Nanobody substitutions against ribosomal protein uL10

The target was large ribosomal subunit protein uL10 from the Parcubacteria group.

Target sequence: MAITRQKKEEVVAKAQDIFAKAKTVVFANFKGLTVAEVSELRKTLRAQGVGYSVAKKTLLRRALLGTKIEGTLPALEGEIAIAHGEDELAPARELAVFIKKFSGHLAFVGGIFGGKFVDKAEITSISAIPGMETLRAQFVQLINSPIQRFAVVMSEIAKTKK

Starting nanobody, numbered sequentially along the chain: QVQLQESGGGLVQPGGSLRLSCIASGRTLINYLFGWFRQVPGKERTFVSGISWFVDLTYYVNSVKGRFTISRDRAKNTVYLQMNSLKPEDTAVYYCAALHVLTLRTYWGQGTQVTVSS

Folding the sequences together gives this model.
Amino acid sequence: MAITRQKKEEVVAKAQDIFAKAKTVVFANFKGLTVAEVSELRKTLRAQGVGYSVAKKTLLRRALLGTKIEGTLPALEGEIAIAHGEDELAPARELAVFIKKFSGHLAFVGGIFGGKFVDKAEITSISAIPGMETLRAQFVQLINSPIQRFAVVMSEIAKTKK
Amino acid sequence: QVQLQESGGGLVQPGGSLRLSCIASGRTLINYLFGWFRQVPGKERTFVSGISWFVDLTYYVNSVKGRFTISRDRAKNTVYLQMNSLKPEDTAVYYCAALHVLTLRTYWGQGTQVTVSS
């Protein structure tokens, strides 16, 4: 069914709202997903606070006009999905699960992260970053690292000086 | 791995301000957490403030909350520590550190001296 001018304006307006509100947007290429597979993906992403929308590249480019996103929009090919959310890591992390599950039928293209366009390699790296709880634990490790090394060294010196 | 170079230290009067910079070079920084530490001679390095490169995650030790602000400029590969209302107790060598979130390796800069004295 052909998309009307009014429908196209609605898609552009929705995408503009996503780009204004989301901290992270992931662009993905998809091919040959069934209705059931898309329904599963959309439901699972929503449970993690991640929205999933599909639009033609021309409408996405139109929605990005006038934004202050640094860099160059990645080359968009085929049908384009956008995964988005207010959690900076969740869109890439959760979509990566389905990229692995639907190998050959879903792939990263790039995204918007930290107010900057990122390419396929960069968004793939972002998808591997641990969740916020793990990152907070890693910060605790960083905070304590000098004290832990100092205490171990002093203990070893005391053992050897006698 | 990443290489870190601090700058911006110096001599300042109590109540004054300094901005420290940590320029990071090497591999892509997207997988790093950054921290500022300080060390007084004869004592261990202690944490001051930390920031992630990629999400809104910051930490401050209580003694600097409200006085120090950590930030980053992704375009310049730089982490900043804005230090306001400086006290003699803030006198130390300040070190930038980076932790890679996947390998858990920590990298350190060479340090920059901050002296708060009248």

All structures and binding effects here were computed and should not be taken as experimental results.

Variant 1. L33A+D56S changed the binder's Leu33 in CDR1, which packed against target Gln138 and Phe139, and Asp56 in CDR2, which grazed target Lys23 and Glu88. The predicted consequence was weakened binding, so the starting design remained the incumbent. No reliable pose emerged. Alanine may have left a gap beside Phe139, but the effects of the two substitutions could not be separated.

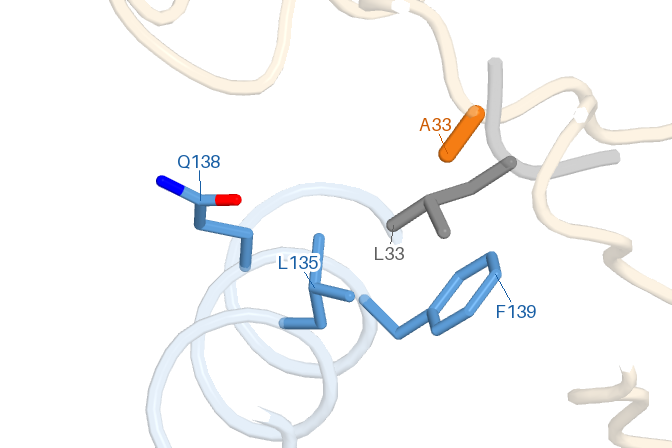
L33A near target Leu135, Gln138 and Phe139, with the old side chain gray, the new one orange and target residues blue. Throughout, dashed lines are the polar contacts of just the one model drawn; the discussion ignores those that don't recur across predictions.

Variant 2. L33M+V55M replaced Leu33 again, along with CDR2's Val55, which rested against target Glu88, Leu89 and Met132. The pair lowered predicted affinity and was dropped. The model could not place this binder with confidence. Methionine is hydrophobic but longer and more flexible than either original, so shape may have mattered at one or both sites.

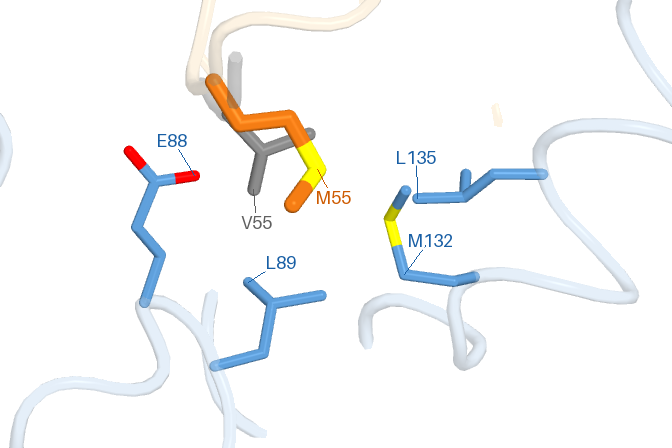
V55M near target Glu88, Leu89, Met132 and Leu135.

Variant 3. L99H altered a CDR3 leucine that lay against target Gln138 and Leu142. The binder bearing it was predicted to perform like the incumbent, which stayed. Histidine kept the Leu142 contact but lost Gln138, suggesting that this position did not depend on touching Gln138.

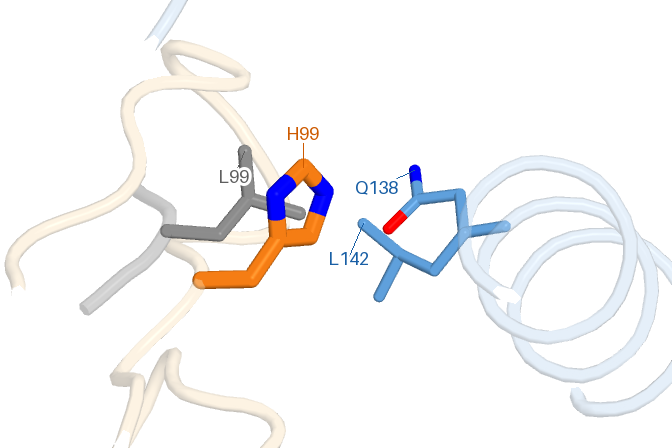
L99H near target Gln138 and Leu142.

Variant 4. L33I+Y59N changed Leu33, on target Gln138 and Phe139, and CDR2's Tyr59, also on Phe139. Benchmarked against the incumbent, it ranked lower for predicted binding and was discarded. Its pose was uncertain. Isoleucine branches closer to the backbone than leucine, and asparagine is small and polar, so either could have disturbed the packing around Phe139.

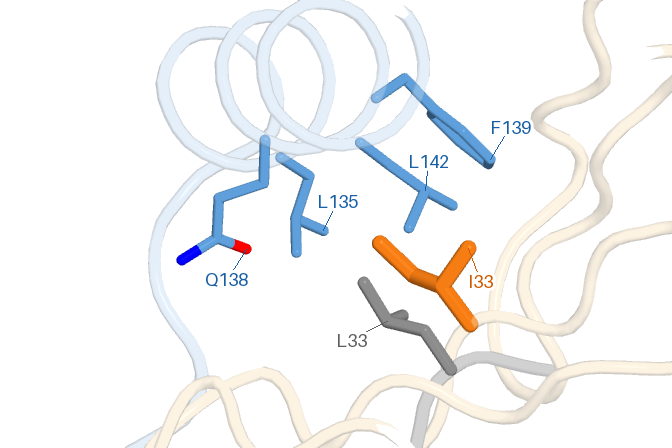
L33I near target Leu135, Gln138, Phe139 and Leu142.

Variant 5. F54V shrank a CDR2 residue that contacted target Phe113, on a strand, as well as Ile129 and Leu135. The result was stronger predicted binding, and this became the incumbent. Valine still reached Phe113 and Ile129 but gave up Leu135. The phenyl ring may have been too bulky for this hydrophobic patch, with valine letting the loop settle more comfortably.

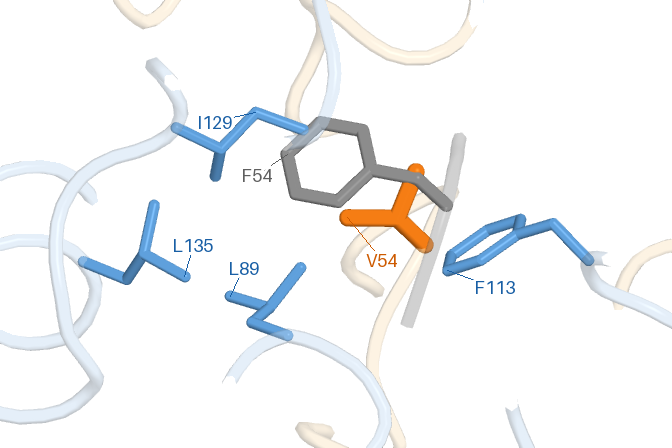
F54V near target Leu89, Phe113, Ile129 and Leu135.

Variant 6. D56S, now alone, replaced an aspartate that only brushed target Glu88. It left predicted affinity about unchanged and was not adopted. Ser56 formed a backbone hydrogen bond to Glu88, and a negative charge next to that glutamate was gone, but neither apparently counted for much. This made L33A the likelier cause of the loss in variant 1, although the background differed.

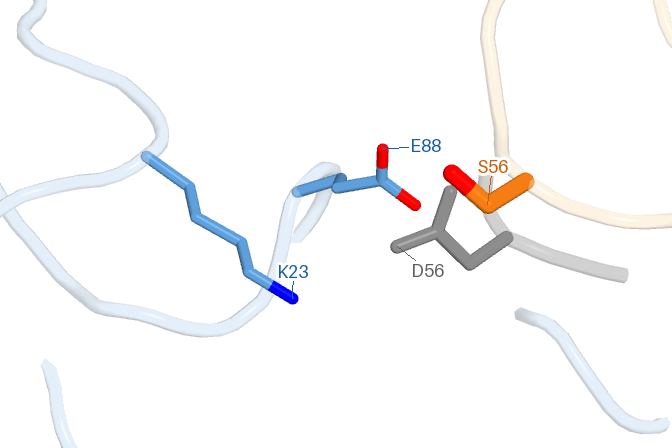
D56S near target Lys23 and Glu88.

Variant 7. L99I+L102F changed two CDR3 leucines: Leu99 packed on target Gln138 and Leu142, while Leu102 hardly reached target Ala128 and Pro130. This binder was predicted to underperform the incumbent by a wide margin and was dropped. Without a trustworthy pose, there were no contacts to explain the loss. Isoleucine's early branch or phenylalanine's bulk might have distorted the loop.

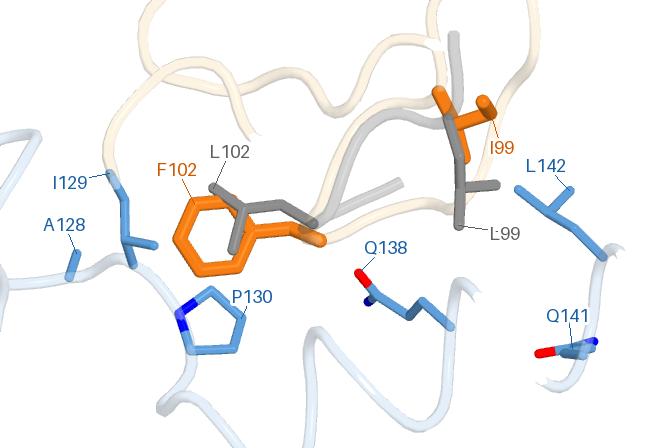
L102F and L99I near target Ala128, Ile129, Pro130, Gln138, Gln141 and Leu142.

Variant 8. N31Y+D56S paired the serine beside target Glu88 with a replacement for CDR1's Asn31, which skimmed target Ser125 and Ile129. It ranked far higher for predicted binding and became the incumbent, carrying both substitutions forward. Tyr31 packed against target Ser125, Ala128 and Ile129 and hydrogen-bonded to the Ser125 backbone. Ser56 bonded to Glu88 through both backbone and side chain. Elsewhere, binder Leu102 settled onto target Pro130, while Val54 left target Ile129. Since D56S alone had been neutral, the tyrosine probably supplied most of the gain, covering a largely nonpolar surface that asparagine had scarcely used.

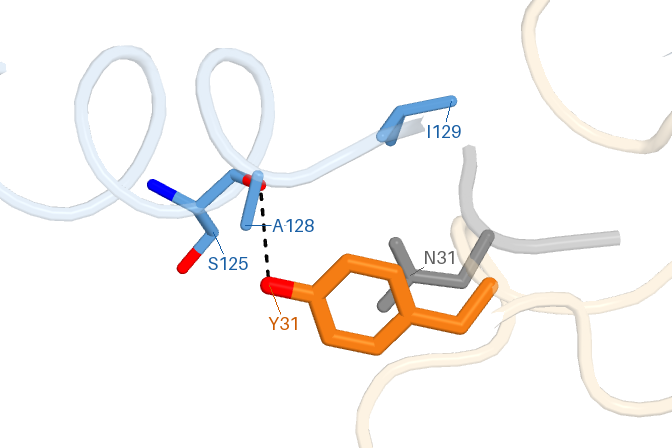
N31Y near target Ser125, Ala128 and Ile129.

Variant 9. L57F+Y59F changed CDR2's Leu57, which touched target Met132, Arg136 and Phe139, and Tyr59, which leaned on Phe139. Modelled binding weakened, and the incumbent stood. Phe57 traded Arg136 for target Leu135, and Phe59 stayed on Phe139. Binder Val54 regained target Ile129, but Ser52 lost its packing on Phe139 and Val101 its packing on target Gln138. A ring at 57 may have nudged the loops out of position, though the missing hydroxyl at 59 could also have contributed.

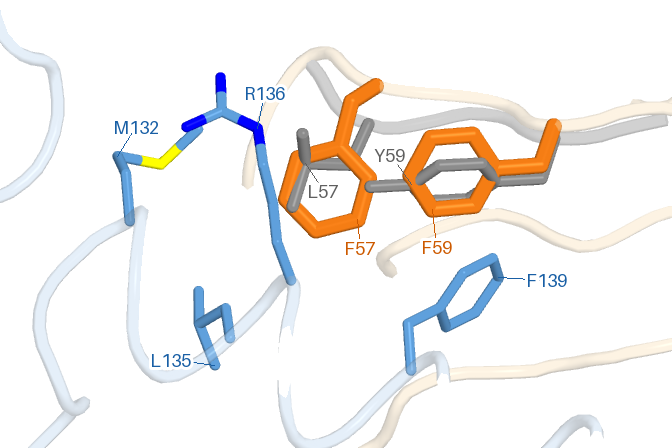
L57F and Y59F near target Met132, Leu135, Arg136 and Phe139.

Variant 10. V55D replaced the valine nestled among target Glu88, Leu89 and Met132. It sharply lowered predicted affinity and was rejected. No dependable pose was found, but the chemistry suggested a reason: aspartate would bring a negative charge next to Glu88 and be costly to bury against leucine and methionine.

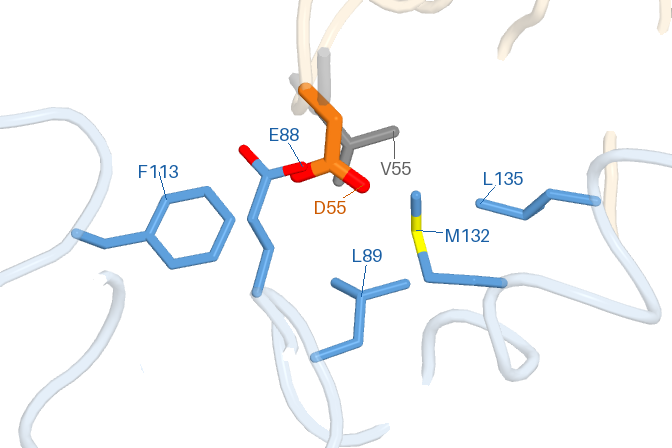
V55D, laid onto the earlier design's pose, near target Glu88, Leu89, Phe113, Met132 and Leu135.

Variant 11. Y59I swapped out the tyrosine resting on target Phe139. The binder bearing it performed like the incumbent in the prediction and was not kept. Isoleucine maintained that contact. Binder Leu104 gained a backbone hydrogen bond to target Gln141, while Ser52 came off Phe139 and Leu57 off target Met132. Neither ring nor hydroxyl seemed essential at 59, which pointed toward L57F in variant 9 without proving it.

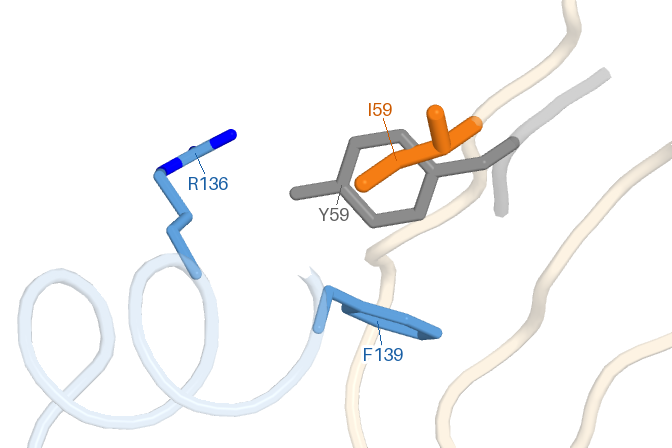
Y59I near target Arg136 and Phe139.

Variant 12. G50V added a side chain to a CDR2 glycine that barely met target Phe139. It ranked below the incumbent for computed binding and was set aside. Val50 packed against target Phe139, Leu142 and Ile143, and binder Leu99 picked up target Gln141, so the contacts did not explain the loss. Possibly glycine had been leaving room for the target helix to sit close.

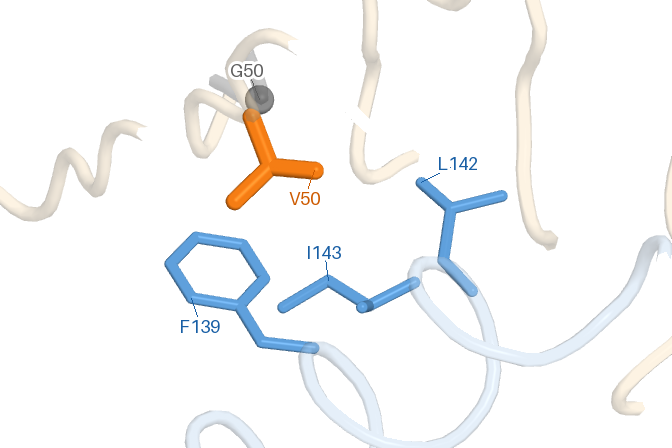
G50V near target Phe139, Leu142 and Ile143.

Variant 13. Y31F+G50L changed Tyr31, with its hydrogen bond to target Ser125 and packing on Ser125, Ala128 and Ile129, and Gly50, beside target Phe139. The consequence was much weaker predicted binding, leaving the incumbent in place. Phe31 lost the hydrogen bond and the Ala128 contact. Leu50 touched Phe139, but binder Ser52 lost that residue, and framework Phe37 and Arg45 both came away from target Pro146. Bulk at 50 may have levered the framework outward, consistent with variant 12, although the missing hydroxyl could share the blame.

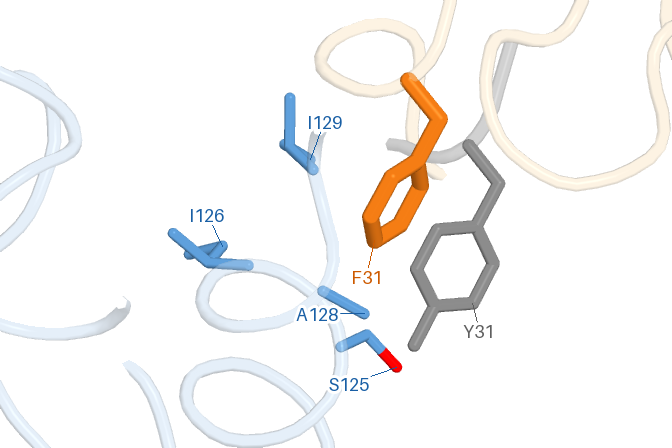
Y31F near target Ser125, Ile126, Ala128 and Ile129.

Variant 14. V55S+L104T replaced Val55, on target Glu88, Leu89 and Met132, and CDR3's Leu104, on target Gln138. Predicted affinity fell, and the pair was dropped. Ser55 made only glancing contact with target Glu88, Met132 and Leu135. Thr104 exchanged the Gln138 packing for a backbone hydrogen bond to target Gln141. Binder Leu99 also reached Gln141, while Leu102 lost target Pro130. Both substitutions removed hydrophobic surface, which the new bond probably could not offset.

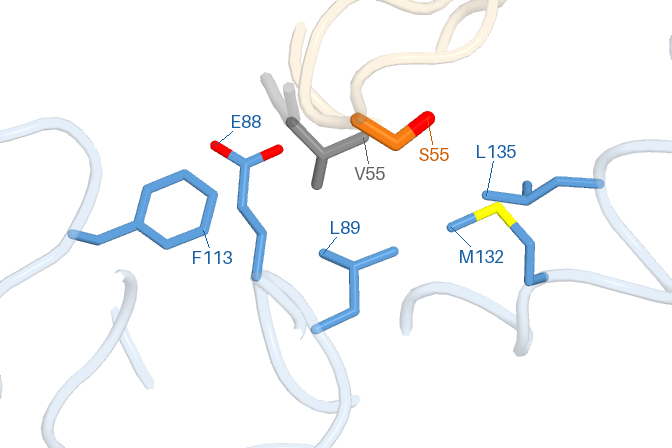
V55S near target Glu88, Leu89, Phe113, Met132 and Leu135.

Variant 15. I51L+L102F changed CDR2's Ile51, at the fringe of target Phe139, and Leu102, which now lay on target Pro130. This binder was predicted to outperform the incumbent and replaced it. Leu51 remained peripheral, and binder Ser52 lost its Phe139 contact, but Phe102 spread across target Ala128 and Pro130. Aromatic rings pack well on proline, a plausible source of the gain, though neither substitution was tested alone. The result also cast suspicion on L99I in variant 7, albeit in a different background.

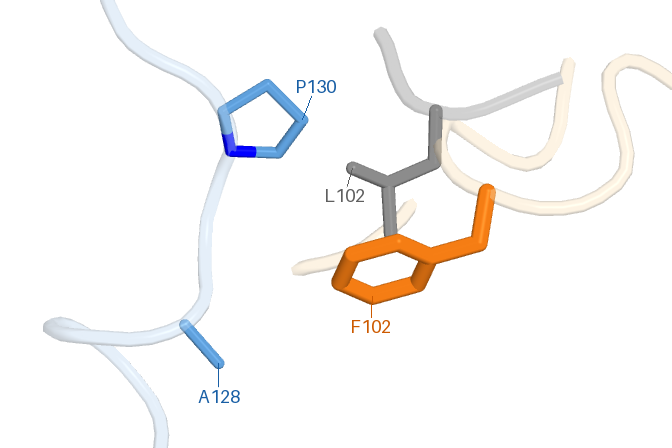
L102F near target Ala128 and Pro130.

The best design overall was variant 15, carrying N31Y+I51L+F54V+D56S+L102F. It had a confidently modelled interface and far better predicted binding than the start.

Final sequence: QVQLQESGGGLVQPGGSLRLSCIASGRTLIYYLFGWFRQVPGKERTFVSGLSWVVSLTYYVNSVKGRFTISRDRAKNTVYLQMNSLKPEDTAVYYCAALHVFTLRTYWGQGTQVTVSS

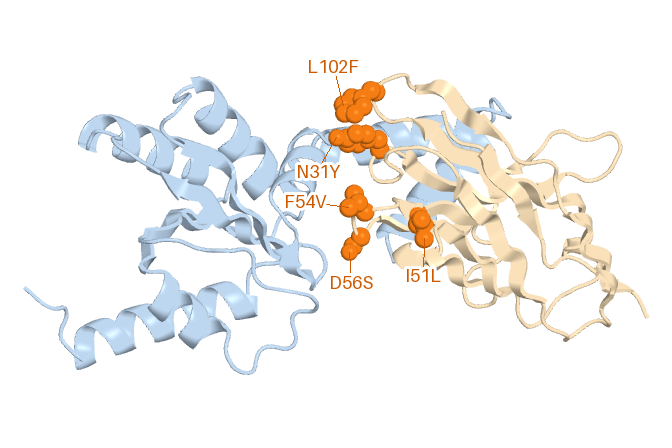
The whole final complex, with the target pale blue, the binder pale orange and side chains that differ from the start as orange spheres.

The predictions favored a mostly hydrophobic, closely fitted binder. Along the target's Met132 to Ile143 stretch, binder Leu33, Leu57, Tyr59, Leu99, Val101 and Leu104 supplied packing, with Val101 adding a backbone hydrogen bond to target Gln138. Framework Phe37, Glu44, Arg45, Phe47 and Trp108 covered the target from Leu142 to Ile147. Isoleucine was tolerated at binder position 59, and histidine at 99.

On the target's Ser125 to Pro130 patch, the model favored tyrosine at binder position 31, beside Ile30, offering both a ring and a hydrogen bond. It probably also favored phenylalanine at 102. Compact valines suited 54, against target Phe113, and 55, against target Leu89 and Met132, while serine at 56 was compatible with target Glu88.

The predictions argued against negative charge at binder position 55, phenylalanine at 54 and added bulk at 50. Replacing Leu33, enlarging Leu57, and putting serine or methionine at 55 or isoleucine at 99 also looked unfavorable, though each was seen only alongside another substitution.